Mutations in a nanobody directed at peroxiredoxin

The target is peroxiredoxin: MSKLAIIVREDAYDRILTPLAFAYLGTASDMEVDMLFVNWAAKILTKGGAENLKVSQEHEGSDEMVKAKVAEAGLSTDIYENIKTLKATGKVRMYVCSLAASIFGVTRENLVPEAEDIVGATWFLLEKAEKADTVLTF

The starting nanobody, numbered sequentially along its chain: QVQLQESGGGLVQAGGSLRLSCAASGSTVSTSVMGWYRQAPGKEREFVAAIFGEDLTHYADSVKGRFTISRDNAKNTVYLQMNSLKPEDTAVYYCAVQELRDPTKRYWGQGTQVTVSS

This is the structural model for those sequences.
Amino acid sequence: MSKLAIIVREDAYDRILTPLAFAYLGTASDMEVDMLFVNWAAKILTKGGAENLKVSQEHEGSDEMVKAKVAEAGLSTDIYENIKTLKATGKVRMYVCSLAASIFGVTRENLVPEAEDIVGATWFLLEKAEKADTVLTF
Amino acid sequence: QVQLQESGGGLVQAGGSLRLSCAASGSTVSTSVMGWYRQAPGKEREFVAAIFGEDLTHYADSVKGRFTISRDNAKNTVYLQMNSLKPEDTAVYYCAVQELRDPTKRYWGQGTQVTVSS
């Protein structure tokens, strides 16, 4: 069984779509997927944190067009619904980096239930990324 | 009701090529993760290839570089181009669909036999 590790750095609506798409592909490819949310993306895994994400600054004003295209592709336009759906497959585990958690106020109490834990970057590197067949960063 | 119909299987000599097709109904290829799996006699079904969106593809190591998955959204059809076939590729090939709205469910076709002779 192949292993995919994904590092997610950004919380822009349009930029989170690609790591989600790779996670969906992994679930359909007999892969185990481990995702580490770092930097501003760490807040996505907090209660309410995936709500009202904005498109990237470079594409400001495109939010409604992007959401329409996401729906046309068959994805939920609600980022948290995609998180719930991916977790429900049993093939995707999502973690928050402890440094990002400290900086951005992510606690075990405010994590969504779909998140596995707050973990150290060294733990993720050694236990997940180094053992993965593919590592992708977004 | 989701239905998948595979076609294009057959007998081919080693080194040859085949193109498998999978026509879908009741599900939309363009909004799903589509895949090919295979099962040789006495073995478990194994992953071959998957496609999501236009260009997001993944291949099993055993077929990488020889097989290409593609889709035609207008025909609601997914393809598997199989080149440089080996006897080890002999199997029943199954098309699968995993709809993005419910990826915990995967629907299967009935399969098409591919036999690669020496």

Every structure and effect described here is a computed prediction, and none rests on a binding measurement.

Round 1 introduces p.Gln98His in CDR3, which is predicted to be severely damaging. Gln98 hydrogen-bonds to target Thr27 and rests against Ala28 in the same helix, whereas the histidine variant cannot be placed reliably on the target. The rigid ring may be unable to reproduce the amide's bond. The starting design remains the incumbent, the best so far.

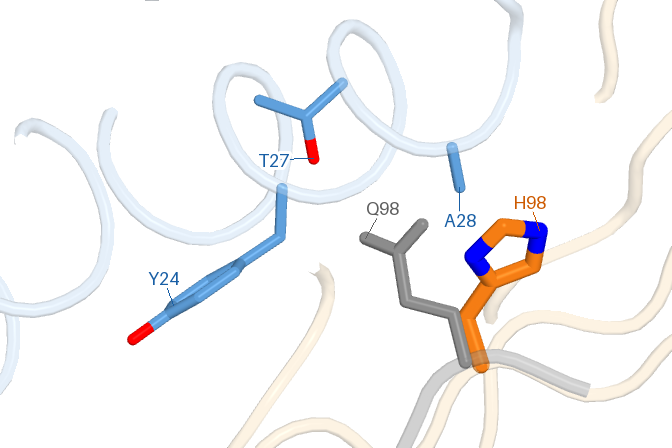
The p.Gln98His site, with the old side chain gray, the new one orange, and target Tyr24, Thr27 and Ala28 blue. Here and below, any dashes link polar atoms that lie close in one sampled model; the description keeps to bonds found in a majority of the models.

In round 2, p.Phe52Tyr in CDR2 is predicted to be advantageous and joins the incumbent. Phe52 lies against target Ala21, Tyr24 and Leu75. Tyrosine keeps the Ala21 contact and hydrogen-bonds to the backbone of target Ala73. That bond plausibly outweighs the lost packing, which includes the contact between binder Leu56 and target Leu25.

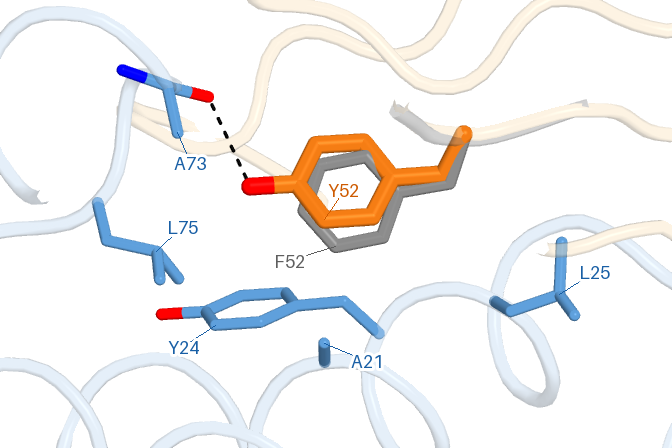
Mutation p.Phe52Tyr among target Ala21, Tyr24, Leu25, Ala73 and Leu75.

Round 3 tests p.Thr104Asn in CDR3, and the predicted effect is damaging. Packing against target Ala88 gives way to a hydrogen bond with its backbone, while binder Pro103 loses contact with target Tyr24. The new bond apparently does not repay these losses.

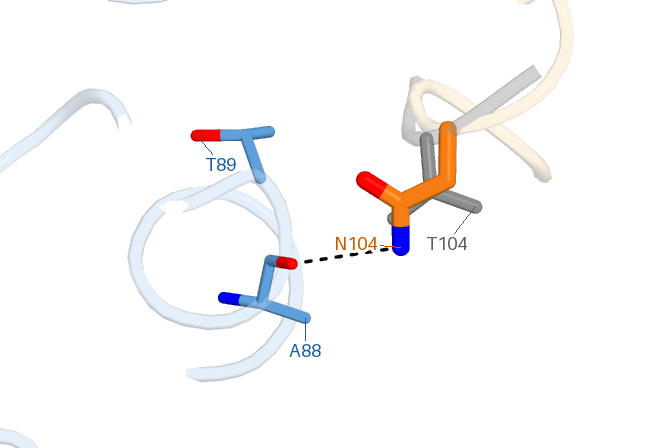
Mutation p.Thr104Asn beside target Ala88 and Thr89.

Round 4 combines p.Ala50Thr and p.His58Leu in CDR2, a pair predicted to be strongly advantageous. Ala50 only grazes the target helix, but Thr50 meets its Ala28 and Ser29 and hydrogen-bonds to the serine. His58 touches target Ser29 and Met31, whereas Leu58 covers the hydrophobic patch of Phe22, Leu25 and Met31. Binder Val33, Phe47 and Tyr52 gain contacts with target Tyr24, Met31 and Leu25, respectively, although binder Tyr37 releases target Asp30 and binder Thr104 leaves target Ala88. A closer fit around the helix probably explains the gain, but this round cannot apportion it. Both mutations are carried forward.

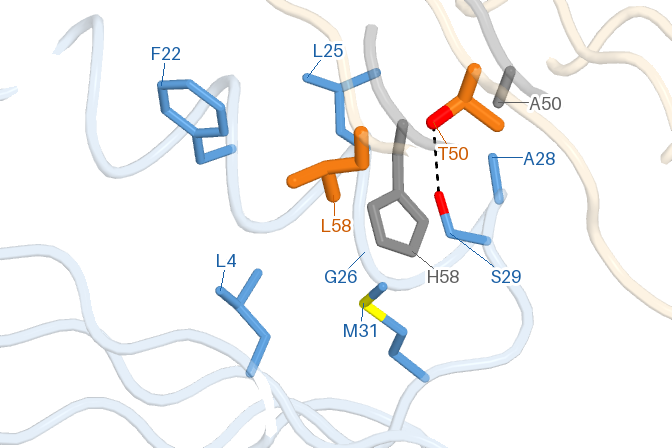
Mutations p.Ala50Thr and p.His58Leu with target Phe22, Leu25, Ala28, Ser29 and Met31.

In round 5, p.Glu99Tyr in CDR3 is predicted to be advantageous and enters the incumbent. Neither side chain touches the target consistently, and binder Val33 and Tyr52 lose packing against target Tyr24 and Ala73, respectively. The contacts do not explain the improvement.

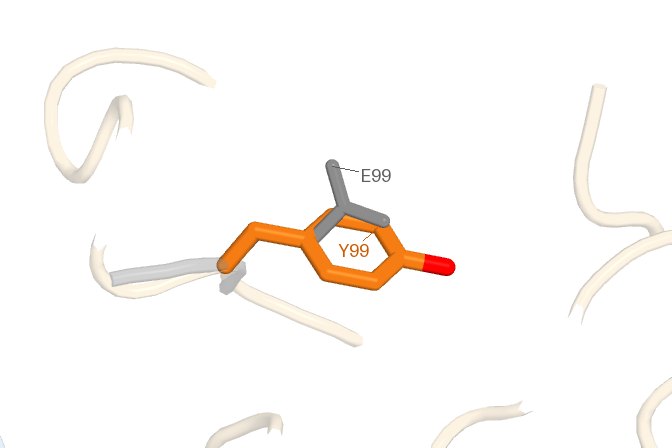
Mutation p.Glu99Tyr, with no target residue near enough to draw.

Round 6 brings p.Thr50Asp, predicted to be severely damaging. The incumbent's Thr50 fits against target Leu25, Ala28 and Ser29 and bonds to the serine; with aspartate, no dependable complex emerges. Burying a charge against this uncharged surface is a likely cost.

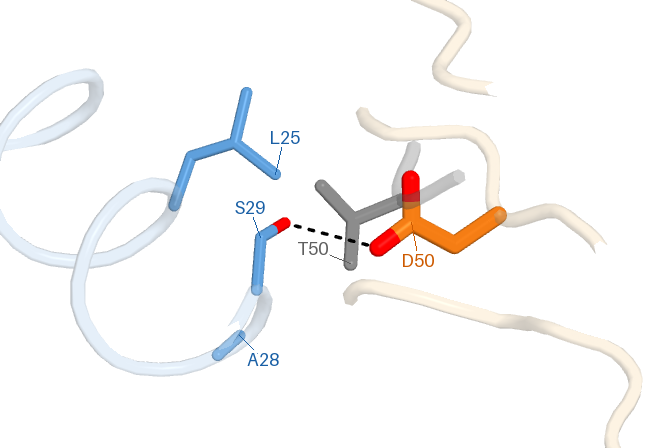
Mutation p.Thr50Asp beside target Leu25, Ala28 and Ser29.

For p.Val33Lys in CDR1, in round 7, the predicted effect is strongly damaging. Val33 sits against target Leu25 and Ala28, and the lysine variant has no well-defined binding mode. A long, charged side chain probably suits this small nonpolar site poorly.

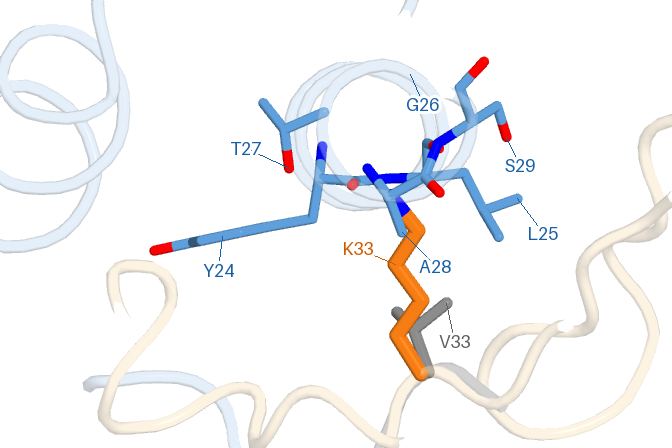
Mutation p.Val33Lys overlaid on the incumbent's pose, with target Tyr24 through Ser29.

Round 8 tests p.Leu58Tyr, which is predicted to be severely damaging. Tyrosine hydrogen-bonds to target Ser2 and touches Ser29 and Met31, but gives up leucine's contacts with target Phe22 and Leu25. Binder Val33, Phe47 and Tyr52 also lose packing. New contacts between binder Thr104 and target Ala88 and Thr89 seem a poor exchange for the hydrophobic patch.

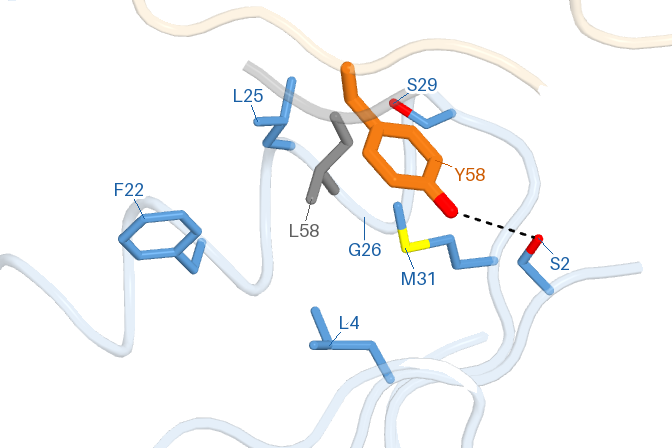
Mutation p.Leu58Tyr with target Ser2, Phe22, Leu25, Ser29 and Met31.

In round 9, p.Thr31Trp in CDR1 and p.Tyr52Arg are together predicted to be strongly damaging. In the incumbent, Thr31 touches target Ala73 and Gly74, while Tyr52 bridges target Ala21 and the Ala73 backbone. The variant's placement is uncertain, so added bulk, added charge and loss of the tyrosine's bond all remain possible causes.

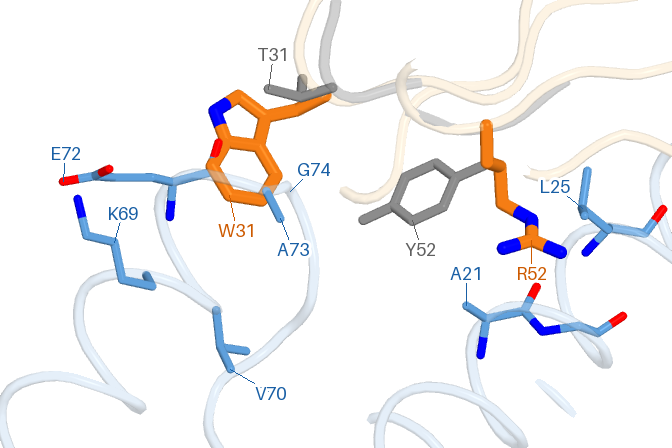
Mutations p.Thr31Trp and p.Tyr52Arg overlaid on the incumbent's pose, near target Ala21, Glu72, Ala73 and Gly74.

Round 10 introduces p.Leu58Asp, predicted to be severely damaging. Aspartate hydrogen-bonds to target Ser29 but abandons Phe22, Leu25 and Met31, presumably because a short, charged group cannot cover them. Binder Phe47, Thr50 and Tyr52 lose packing as well, although Thr104 regains target Ala88.

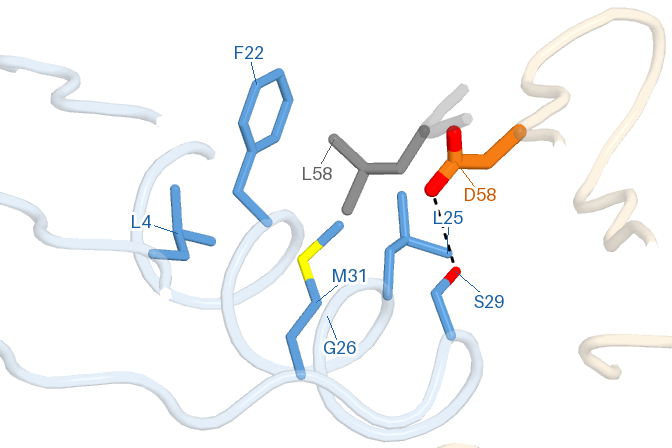
Mutation p.Leu58Asp with target Phe22, Leu25, Ser29 and Met31.

In round 11, p.Leu58Phe is predicted to be damaging. Phenylalanine keeps leucine's partners and also reaches target Leu4, Gly26 and Ser29. Binder Thr104 regains target Ala88, but binder Phe47 loses target Met31. Retaining the hydrophobic patch may limit the harm, while the larger ring may disturb its neighbors. More contacts do not necessarily make a better design.

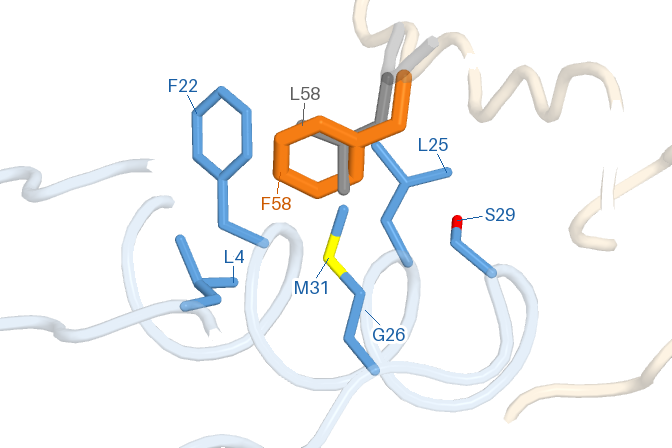
Mutation p.Leu58Phe with target Leu4, Phe22, Leu25, Gly26, Ser29 and Met31.

Round 12 tests p.Thr50Ile, and the predicted effect is strongly damaging. Isoleucine, branched like threonine, still meets target Leu25 and Ala28 but neither touches nor bonds to Ser29. Binder Val33, Phe47 and Tyr52 lose contacts while Leu56 and Thr104 gain some. This suggests that threonine's hydroxyl and small size matter more here than added hydrophobicity.

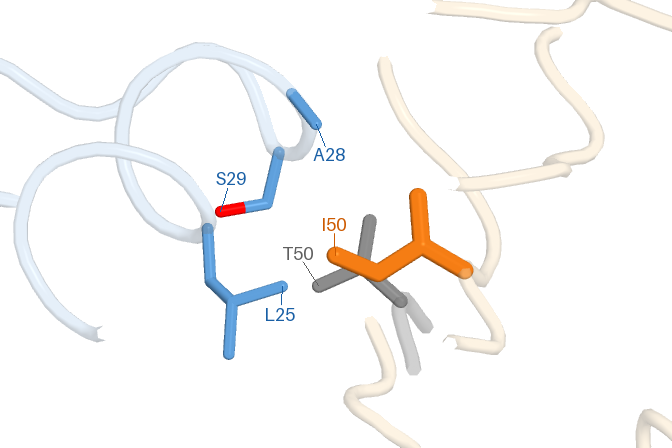
Mutation p.Thr50Ile beside target Leu25, Ala28 and Ser29.

Round 13 pairs p.Thr50Gln with p.Leu100Ile in CDR3 and is predicted to be severely damaging. The incumbent's Thr50 bonds to target Ser29, and its Leu100 lies against target Tyr24 and Leu75. The variant yields no trustworthy arrangement. Glutamine may be too long, or isoleucine may branch in an unsuitable place, but the effects cannot be separated.

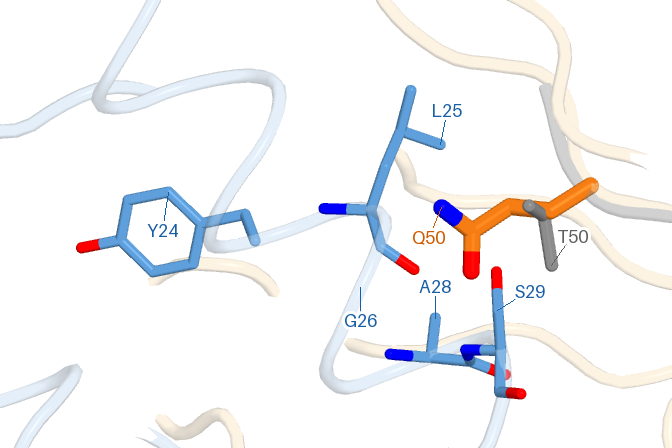
Mutation p.Thr50Gln overlaid on the incumbent's pose, with target Tyr24, Leu25, Ala28 and Ser29.

In round 14, p.Leu58Phe with p.Thr104Ile is predicted to be strongly damaging. Phe58 makes the same expanded contacts as in round 11, and Ile104 rests on target Ala88, which Thr104 only brushes. Because phenylalanine alone does less harm, isoleucine appears to add a penalty in this pairing, though its contacts do not show why.

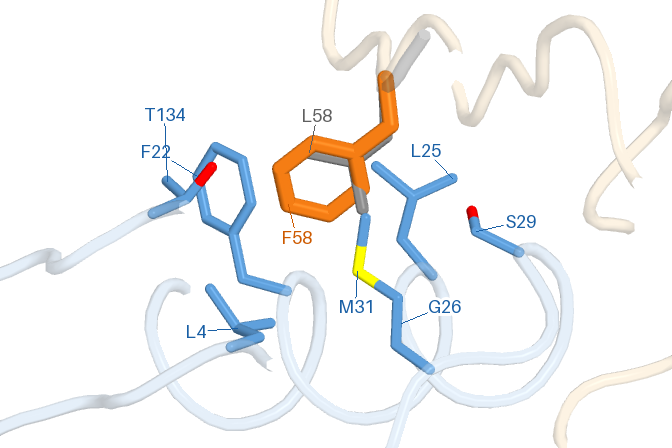
Mutation p.Leu58Phe with target Leu4, Phe22, Leu25, Met31 and Thr134.

Round 15 combines p.Val33Met and p.Thr104Trp, which are predicted to be severely damaging. Val33 fits against target Leu25 and Ala28, and binder Thr104 skims target Ala88 and Thr89. With both enlarged, the nanobody finds no convincing position, possibly because one or both side chains crowd the interface.

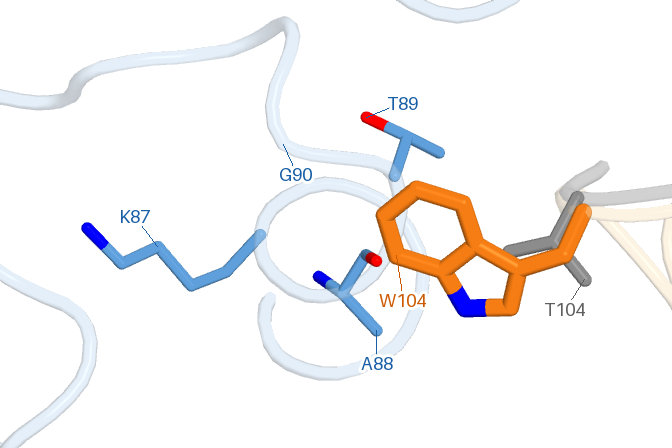
Mutation p.Thr104Trp overlaid on the incumbent's pose, with target Lys87 through Gly90.

For p.Leu58Thr, in round 16, the predicted effect is strongly damaging. Threonine scarcely reaches target Ser29 and Met31 and seems too short and polar to replace leucine on Phe22 and Leu25. Binder Phe47 and Tyr52 lose packing too. Added contacts from binder Leu56 and Thr104 do not compensate, nor does separating the like charges of binder Asp61 and target Asp133.

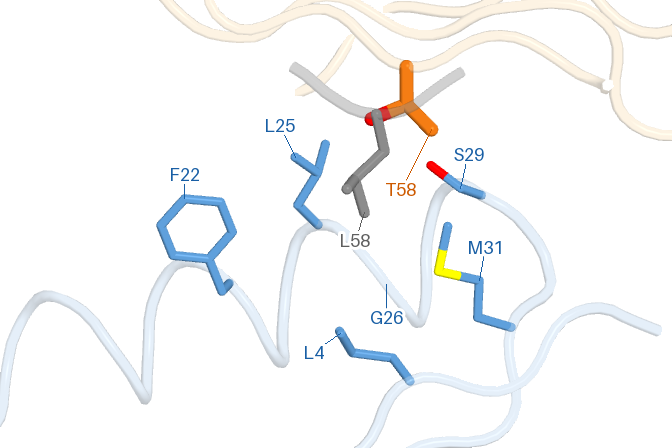
Mutation p.Leu58Thr with target Phe22, Leu25, Ser29 and Met31.

Round 17 restores the starting residue with p.Leu58His, which is predicted to be severely damaging. Without leucine on target Phe22, Leu25 and Met31, the complex cannot be modelled reliably. The reversal supports a contribution from Leu58 itself in the incumbent, without showing how much Thr50 contributes in round 4.

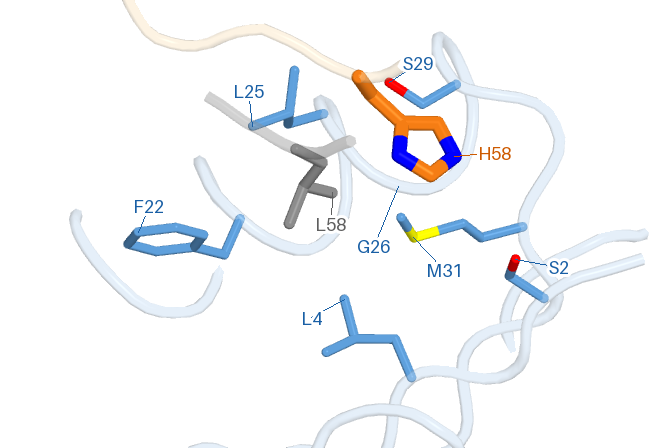
Mutation p.Leu58His with target Phe22, Leu25, Ser29 and Met31.

The best design overall is the incumbent from round 5, carrying p.Ala50Thr, p.Phe52Tyr, p.His58Leu and p.Glu99Tyr. Together these are predicted to be strongly advantageous over the start, and the interface is modelled with confidence.

Its sequence is: QVQLQESGGGLVQAGGSLRLSCAASGSTVSTSVMGWYRQAPGKEREFVATIYGEDLTLYADSVKGRFTISRDNAKNTVYLQMNSLKPEDTAVYYCAVQYLRDPTKRYWGQGTQVTVSS

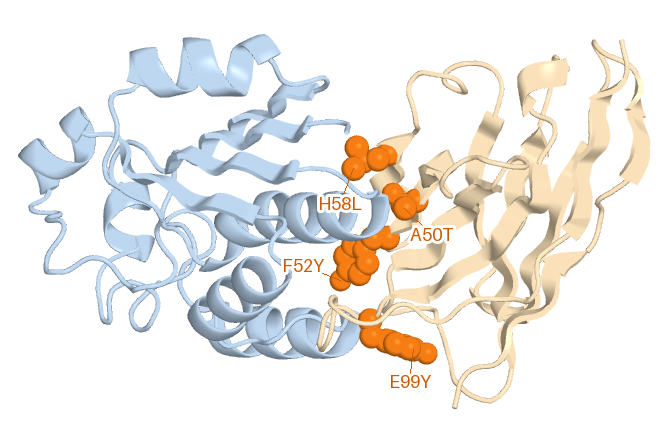
The final complex, with peroxiredoxin pale blue, the nanobody pale orange and the side chains that differ from the start as orange spheres.

The predictions favor a binder that fits closely around the target helix from Ala21 to Ser29. Binder position 58 does best with a medium-sized aliphatic side chain, leucine, covering target Phe22, Leu25 and Met31. Position 50 favors a small, neutral threonine that bonds to target Ser29, and position 33 a compact nonpolar valine. Tyrosine at 52 and glutamine at 98 supply hydrogen bonds to the target's Ala73 backbone and Thr27, respectively. Tyrosine at 99 and threonine at 104 are also preferred, despite little or no direct contact.

Around this core, binder Thr31, Phe47, Leu56, Leu100 and Pro103 provide packing, Tyr37 bonds to the target's Ala28 backbone, and binder Arg106 forms a salt bridge with target Asp30, although none of these is tested alone. The predictions disfavor the charged residues tried at binder positions 33, 50 and 58, larger side chains at those sites, and new hydrogen bonds gained at the expense of the target's hydrophobic patch.